The binder covers a patch of thioredoxin where an exposed phenylalanine sits on an acidic loop, flanked by two short helices and the tail of the chain.

The target sequence is: MSIVTAMELTDFDADQLLLALPGTSLVIFTGAGCSACRVARRMLPGMQLPVERLCWIDAGNNGGLVERYEIFHLPSLFVVHNGAFYGELKSRLSEGELAHHVRLALMLEPDELP

The starting binder, a three-helix design of 66 residues, is: VDEYDLERYNRVRREIFERNWEYYRRNRRGNGFLRELEREYYERYRDEPELRELLEQLRRAVRRLA

Predicted starting complex, target first:
């Protein structure tokens, strides 16, 4: 049985955790008053995605990360792998489409974390 | 909590965030700089009730990363 680890990240620990954790993290910004965010919170944990973990960031309480990631809409999803940034995922919240886009993102040139 | 206290809370929170990020950006390592920040800000603001929740959040992050 495969279980995806879920973590809540904050302005104070996201950099250290994302830089240090091995493998692929799917980073998801959500917020209050966002129905699509509630759907993401409900559906993503049950998906079989090519990631080691889901990293949730509450946009209402983490303005520093919101500003650095340049969040303009919620939910926003990003790929981090071995401390490197692989950009935003622009995808519908379906298992097949998300898995496909994660794999594509990891083929691209990485950047430094934002 | 009035508008002034909220602005002060956000300003101190932003300061901690930026100092921690600048350190990791400059050094690219996972050492305990956040622990140093927690000690500094706790000592500086321990008697400020409007910042108590912020200091507790910082302490939780330090414990998590320990």
């Amino acid at each position: 049985m495969s279980i995806v680890t879920a973590m809540e990240l904050t302005d104070f620990d996201a950099d250290q955790l994302l830089l240090a954790l091995p493998g692929t993290s799917l980073v998801i910004f959500t917020g209050a008053g966002c129905s699509a965010c509630r759907v993401a919170r409900r559906m993503l944990p049950g998906m079989q995605l090519p990631v080691e973990r889901l990293c949730w960031i509450d946009a209402g309480n983490n303005g520093g990360l919101v500003e650095r990631y340049e969040i303009f809409h919620l939910p926003s999803l990003f790929v981090v792998h071995n401390g490197a940034f692989y950009g935003e995922l622009k995808s519908r919240l379906s298992e097949g489409e998300l898995a496909h886009h994660v794999r594509l993102a990891l083929m691209l040139e990485p950047d430094e974390l934002p | 909590v009035d508008e002034y206290d909220l602005e002060r809370y956000n300003r101190v929170r932003r300061e901690i965030f930026e100092r921690n990020w600048e350190y990791y950006r400059r050094n690219r390592r996972g050492n305990g700089f956040l622990r140093e920040l927690e000690r500094e800000y706790y000592e500086r603001y321990r008697d400020e009730p409007e910042l108590r929740e912020l200091l507790e959040q910082l302490r939780r992050a330090v414990r998590r990363l320990a």

All structures and binding outcomes here are computed, and none comes from an experiment.

At the start, all three binder helices surround target Phe12. Helix 1 also reaches target Glu67 and Arg68, while helix 3 meets target Asp13 and Leu17. Every replacement is made in the binder, and each mutant is compared with the working design, the best so far.

Does changing tyrosine 24 to asparagine, leucine 58 to glycine, alanine 61 to methionine and arginine 64 to lysine enhance binding? No, predicted binding falls sharply. Binder Tyr24 lies against target Gln16 and Leu19, positions 58 and 61 touch target Phe12, and position 64 pairs with target Asp13. The mutant has no reliable pose, possibly because glycine and methionine distort the pocket around the phenylalanine.

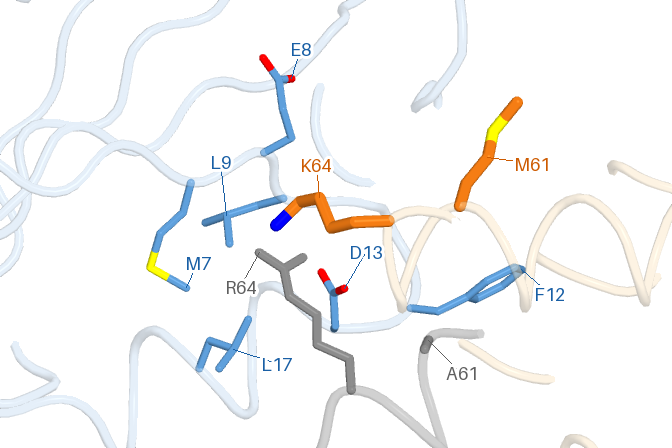
Arginine 64 to lysine and alanine 61 to methionine are overlaid on the earlier pose, old side chains gray and new orange, with target Glu8, Phe12 and Asp13 blue. Dashes in these pictures mark polar contacts in a single prediction; the description keeps to bonds found in a majority of the models.

If you try arginine 13 to glutamate, asparagine 20 to aspartate, alanine 61 to leucine and arginine 64 to glutamate, what do you anticipate? A large predicted decline. The two arginines form salt bridges with target Asp11 and Asp13. Acids in their place would plausibly repel that loop, though no dependable pose confirms it.

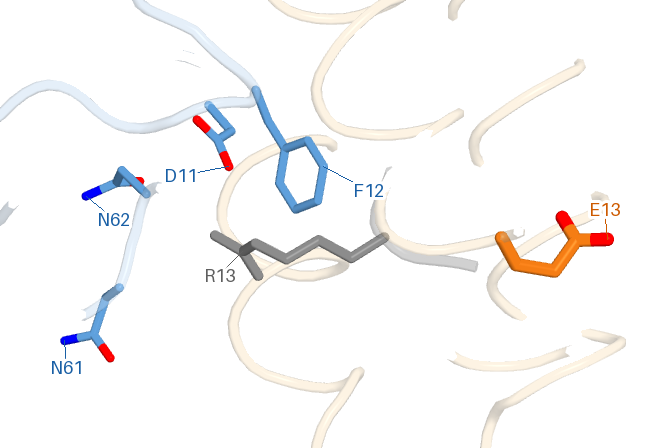
Arginine 13 to glutamate is overlaid near target Asp11 and Phe12.

Is the mutant with arginine 13 to lysine, tryptophan 21 to arginine, tyrosine 24 to arginine and glutamine 57 to glutamate better, worse or the same? Better, by prediction, and it becomes the working design. Binder Arg24 trades the tyrosine's hydrogen bond to target Gln16 for a salt bridge with target Asp15 and hydrogen bonds to the backbone of target Leu113 and Pro114. Binder Arg21 also bonds to that tail, but sits near the like charge of target Arg68, which now pairs with binder Glu18. Position 13 loses its salt bridge, yet it and position 57 still touch target Phe12. No single replacement can take the credit.

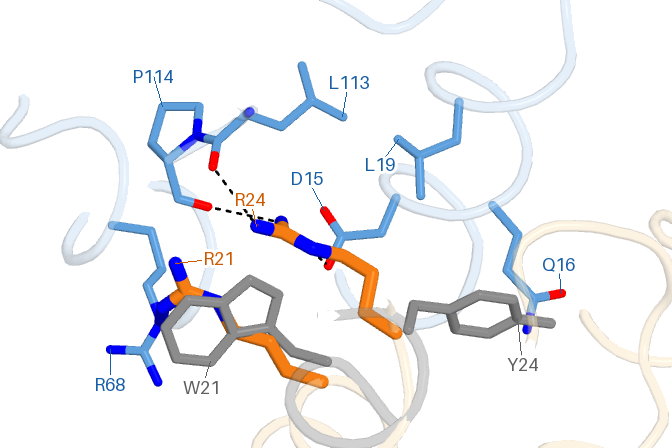
Tyrosine 24 to arginine and tryptophan 21 to arginine appear with target Asp15, Arg68 and Pro114.

Does changing glutamate 18 to aspartate, arginine 28 to lysine and leucine 65 to phenylalanine enhance binding? No, it reduces predicted binding. The shorter binder Asp18 loses the salt bridge to target Arg68, and binder Lys28, in a loop, lets go of target Leu19. These losses may explain the decline, since position 65 keeps the same neighbours.

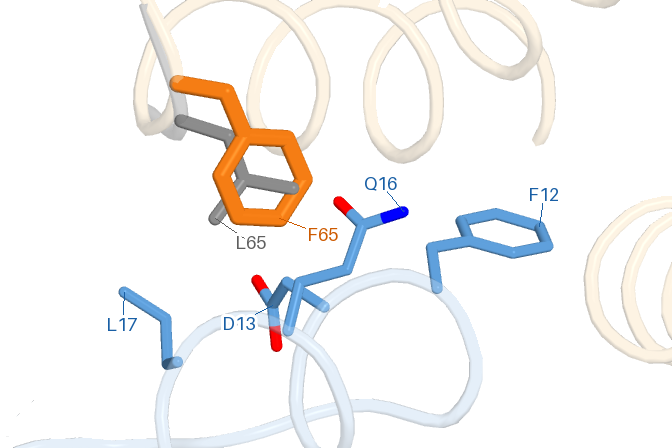
Leucine 65 to phenylalanine appears with target Asp13, Gln16 and Leu17.

What do you expect from arginine 14 to asparagine, asparagine 20 to glutamate, arginine 24 to glutamine and glutamate 57 to tyrosine? A steep decline in modelled binding. The arginines that pair with target Glu67 and Asp15 go, as does the asparagine bonded to the backbone of target Phe12. The new contacts are uncertain, but losing both salt bridges may be costly.

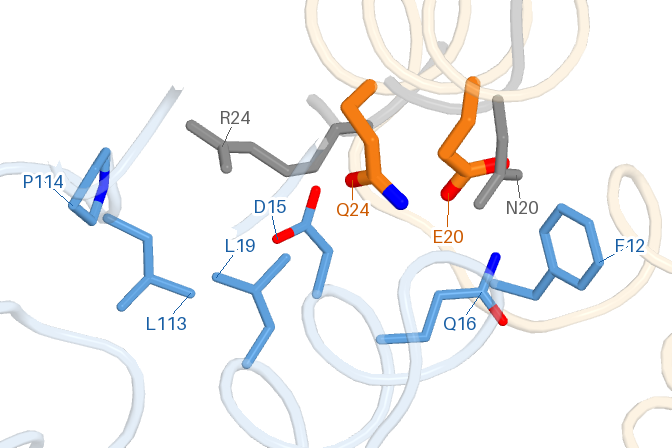
Arginine 24 to glutamine and asparagine 20 to glutamate are overlaid near target Phe12, Asp15 and Gln16.

Is binding better, worse or the same with arginine 24 to isoleucine, arginine 28 to tryptophan and leucine 34 to arginine? Far worse in the prediction, with no trustworthy placement. Isoleucine cannot pair with target Asp15, and binder Arg34, on helix 2, would bring a charge near the nonpolar ring of target Phe12.

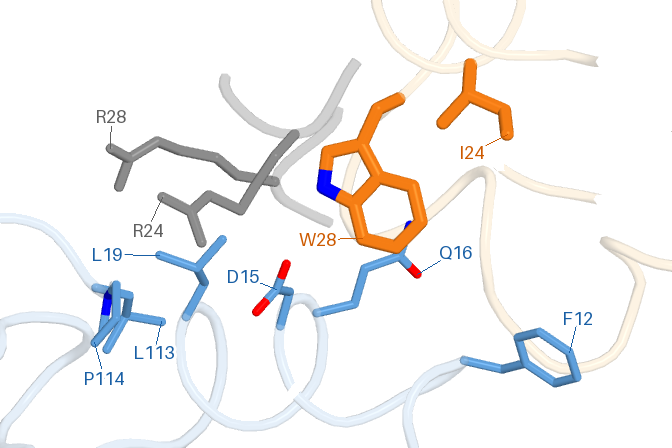
Arginine 24 to isoleucine and arginine 28 to tryptophan are overlaid near target Asp15 and Leu19.

Does changing tyrosine 4 to alanine, lysine 13 to glutamine and glutamate 50 to aspartate enhance binding? No, computed binding drops greatly. Binder Lys13 touches target Asp11, Phe12 and Asn61, whereas the glutamine bonds to target Gln16 in a shifted pose. Binder Arg14 loses target Glu67, and binder Phe17 leaves target Leu65 and Arg68. Positions 4 and 50 make no lasting contact before or after, so losing the lysine is the likeliest cause.

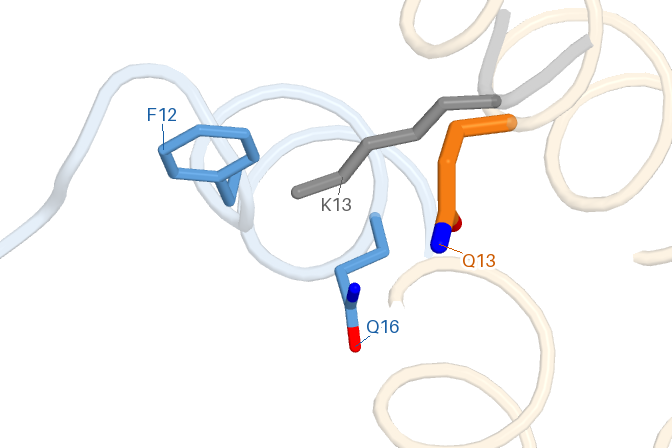
Lysine 13 to glutamine appears with target Phe12 and Gln16, the old binder overlaid on the new pose.

If you try asparagine 20 to methionine and leucine 34 to serine, what happens to binding? A large predicted decline, and the pose is uncertain. Methionine cannot reproduce the asparagine's hydrogen bond to the backbone of target Phe12, and serine removes nonpolar bulk that grazes the same residue.

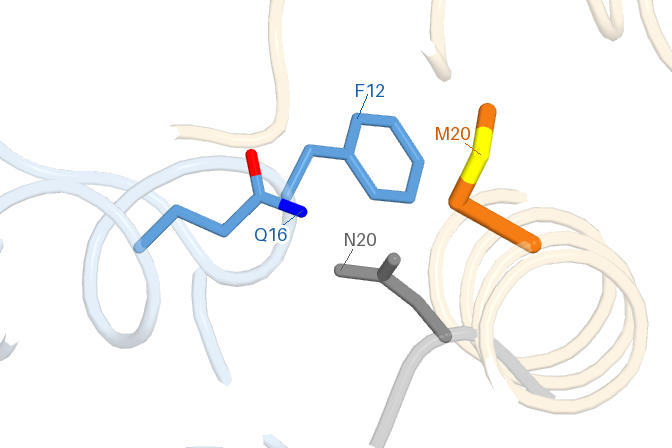
Asparagine 20 to methionine is overlaid near target Phe12 and Gln16.

Is the mutant with arginine 24 to tyrosine and glutamate 38 to aspartate better, worse or the same? Much worse, as modelled, with no settled pose. Position 38 has no stable target contact, so suspicion falls on losing the arginine's links to target Asp15 and the tail. Tyrosine serves in the starting binder, but among different neighbours.

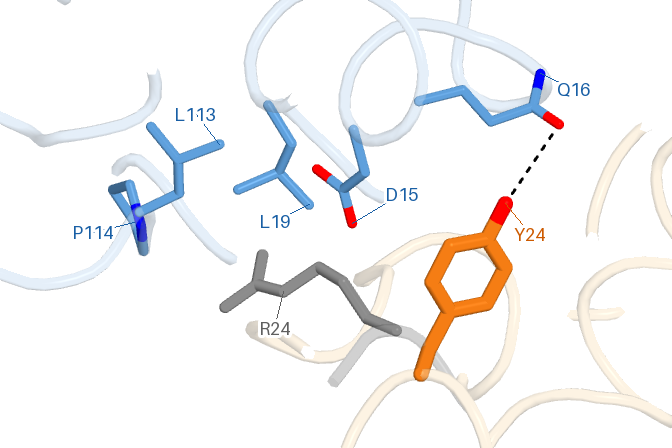
Arginine 24 to tyrosine appears with target Asp15, Leu113 and Pro114.

Does changing arginine 21 to tyrosine, arginine 28 to isoleucine, leucine 54 to aspartate and leucine 65 to serine enhance binding? No, predicted binding is far weaker. Binder Leu54 rests against target Phe12, and binder Leu65 against target Asp13, Gln16 and Leu17. Small polar groups would probably undo this packing, though without a reliable pose the blame stays shared.

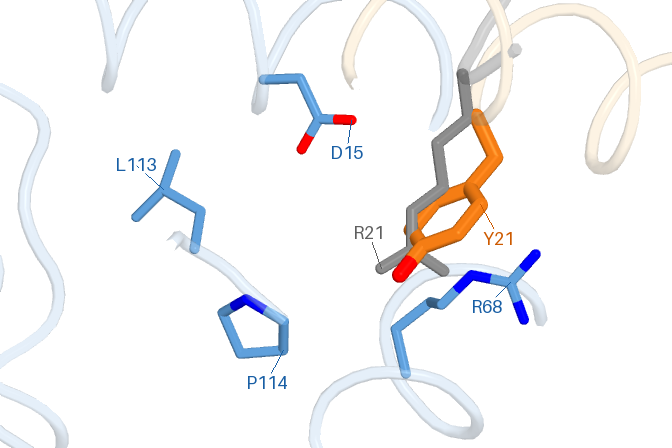
Arginine 21 to tyrosine is overlaid near target Arg68 and Pro114.

What do you anticipate from lysine 13 to histidine, arginine 21 to glutamate and arginine 24 to lysine? A severe predicted decline, with no clear placement. Helix 1 loses positive charge facing a largely acidic surface, and lysine offers fewer hydrogen bonds than arginine for joining target Asp15 to the tail. Either could contribute.

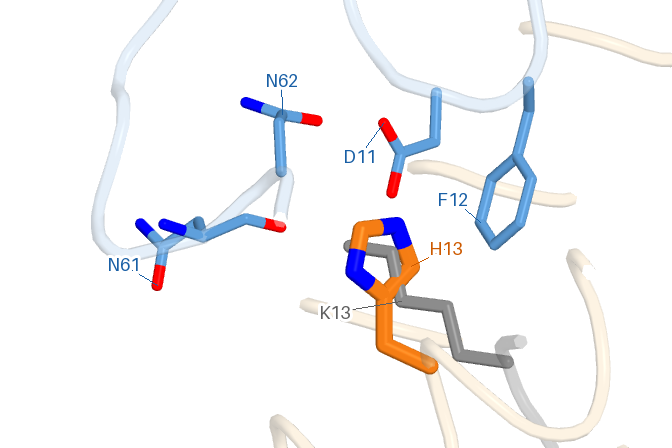
Lysine 13 to histidine appears with target Asp11, Phe12 and Asn61.

Is binding better, worse or the same with aspartate 5 to alanine, arginine 24 to tyrosine and glutamate 38 to alanine? Far worse, by computation, and the new contacts cannot be trusted. Neither acid holds the target in the working design, which again suggests that binder Arg24 matters.

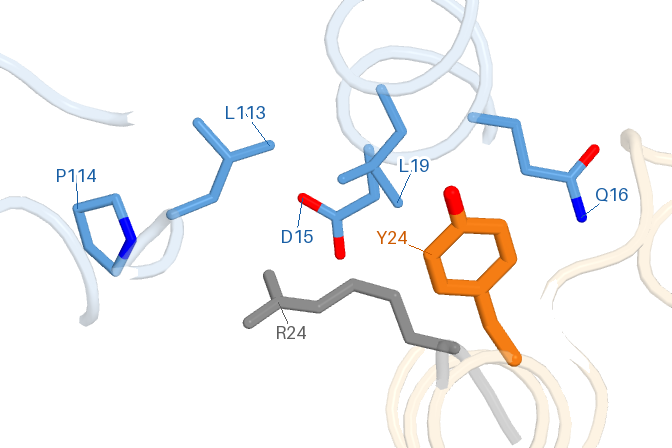
Arginine 24 to tyrosine is overlaid near target Asp15, Gln16 and Leu19.

Does changing glycine 30 to leucine, leucine 34 to tryptophan and arginine 64 to tyrosine enhance binding? No, modelled binding falls steeply, leaving no convincing pose. Tyrosine cannot keep the salt bridge to target Asp13. Positions 30 and 34 only brush target Gln16 and Phe12, respectively, but bulkier residues might crowd them.

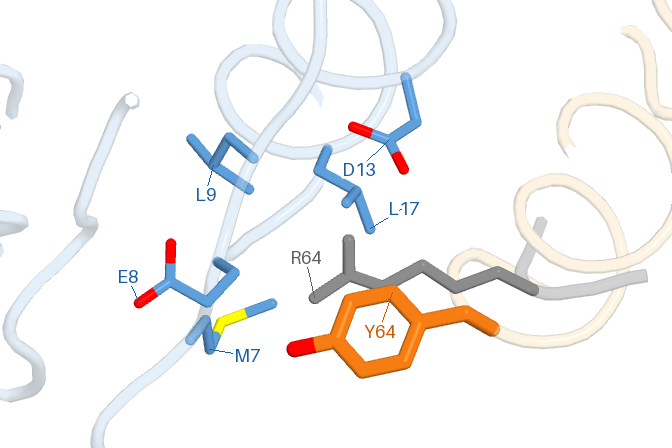
Arginine 64 to tyrosine is overlaid near target Glu8, Asp13 and Leu17.

If you try lysine 13 to arginine, isoleucine 16 to phenylalanine and arginine 24 to tyrosine, what do you expect? A large computed decline. The pose is unresolved, but the charge facing target Asp15 is gone again, and a ring may fit poorly where binder Ile16 meets target Phe12.

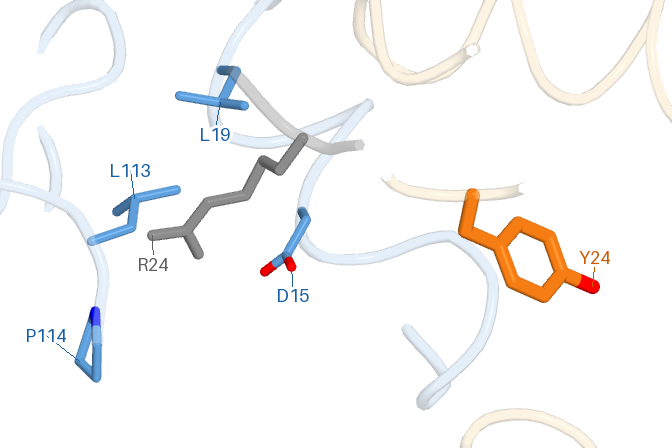
Arginine 24 to tyrosine is overlaid near target Asp15, Leu19 and Pro114.

Is the mutant with arginine 14 to asparagine and arginine 21 to tyrosine better, worse or the same? Better in the prediction, and both replacements carry forward. Binder Tyr21 lies against target Arg68 and Pro114, and binder Leu34 closes on target Phe12. The gain comes although position 14 loses target Glu67, and positions 20 and 24 lose hydrogen bonds to target Phe12 and Leu113. Relief of repulsion from target Arg68 is a plausible reason, though the tyrosine is not tested alone.

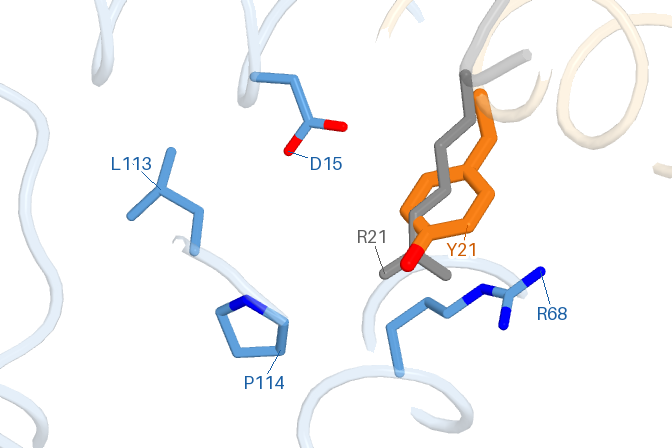
Arginine 21 to tyrosine appears with target Arg68 and Pro114.

Does changing lysine 13 to arginine, arginine 29 to glutamate, glutamate 57 to asparagine and arginine 64 to lysine enhance binding? No, it greatly reduces predicted binding. Binder Arg64 engages target Asp13, Leu17 and the backbone of Glu8, a spread that lysine may not match. With no firm pose, the contacts do not fully explain so large a loss.

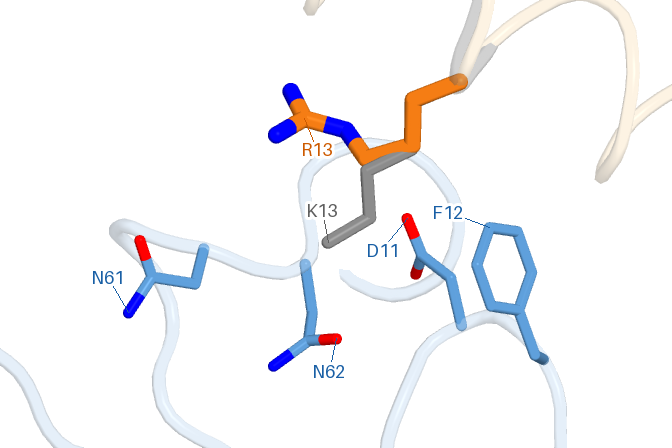
Lysine 13 to arginine is overlaid near target Asp11, Phe12 and Asn61.

What do you anticipate from aspartate 2 to serine, asparagine 14 to arginine and arginine 63 to glutamate? A predicted improvement, and all three join the working design. Where asparagine has no lasting contact, binder Arg14 regains the salt bridge to target Glu67, lies over target Gly63 and Gly64, and bonds to the backbone of the former. This probably drives the gain, although positions 2 and 63, which stay off the target, could act indirectly.

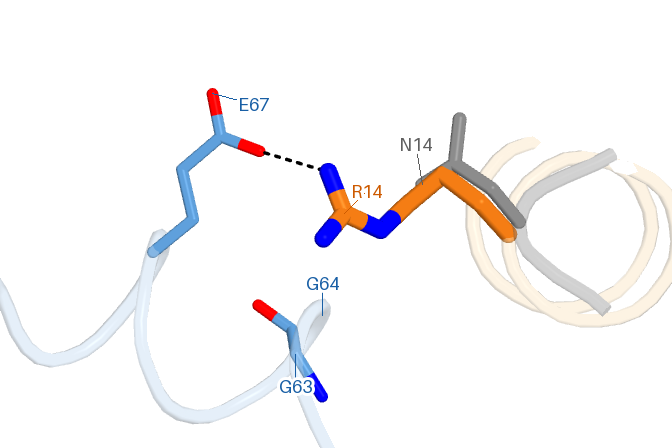
Asparagine 14 to arginine appears with target Gly63, Gly64 and Glu67.

Is binding better, worse or the same with glutamate 7 to arginine, tyrosine 21 to arginine and valine 62 to alanine? Far worse, as predicted. Binder Arg21 bonds to the backbone of target Pro114 but brings like charge back beside target Arg68, and binder Leu34 slips off target Phe12. Positions 7 and 62 lack steady target contacts, though alanine might loosen the binder's own packing.

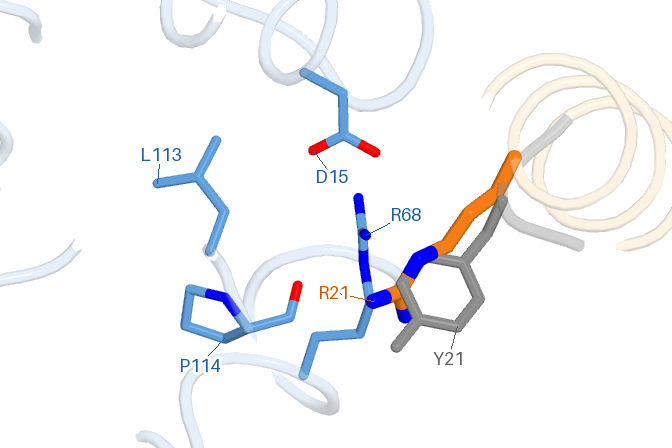
Tyrosine 21 to arginine appears with target Arg68 and Pro114.

Does changing glutamate 7 to arginine, tyrosine 21 to arginine and arginine 28 to proline enhance binding? No, it reduces modelled binding. Position 21 again swaps aromatic packing for a positive charge near target Arg68, while positions 7 and 28 stay clear of the target. Repulsion fits this mutant and the previous one, but both also carry binder Arg7, and the contacts leave their different severity largely unexplained.

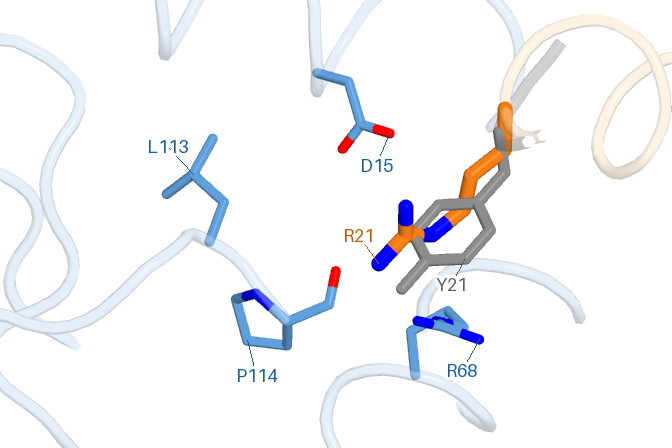
Tyrosine 21 to arginine appears with target Asp15, Arg68 and Pro114.

The best design overall is predicted to bind far better than the start. Its net replacements are aspartate 2 to serine, arginine 13 to lysine, tryptophan 21 to tyrosine, tyrosine 24 to arginine, glutamine 57 to glutamate and arginine 63 to glutamate.

Its sequence is: VSEYDLERYNRVKREIFERNYEYRRRNRRGNGFLRELEREYYERYRDEPELRELLEELRRAVERLA

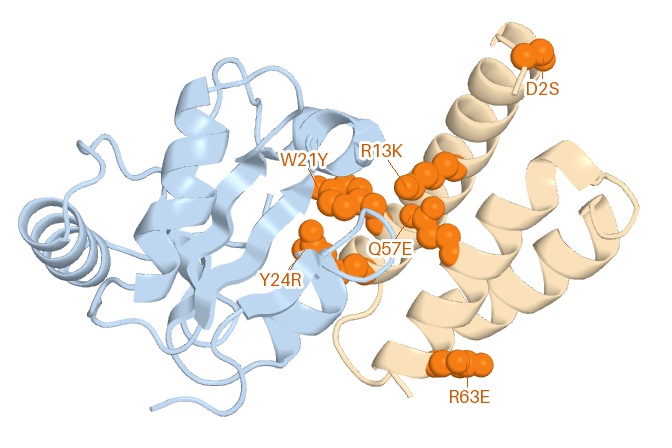
The final complex shows the target pale blue, the binder pale orange and the side chains changed from the start as orange spheres.

The predictions favor a snug, mostly nonpolar pocket for target Phe12, built from binder Ile16, Leu34, Leu54, Leu58 and Ala61. Binder Phe17 extends the packing to target Leu65 and Arg68, and binder Leu65 covers target Leu17. Around this core they favor positive side chains facing the target's acids: binder Lys13 beside target Asp11, and arginines at 14, 24 and 64 paired with target Glu67, Asp15 and Asp13. Position 21, facing target Arg68, appears better served by neutral, aromatic tyrosine than by arginine. Although every mutant combines replacements, the predictions argue against polar or oversized residues at the pocket's nonpolar positions, against removing or reversing those positive charges, and against treating lysine and arginine as interchangeable.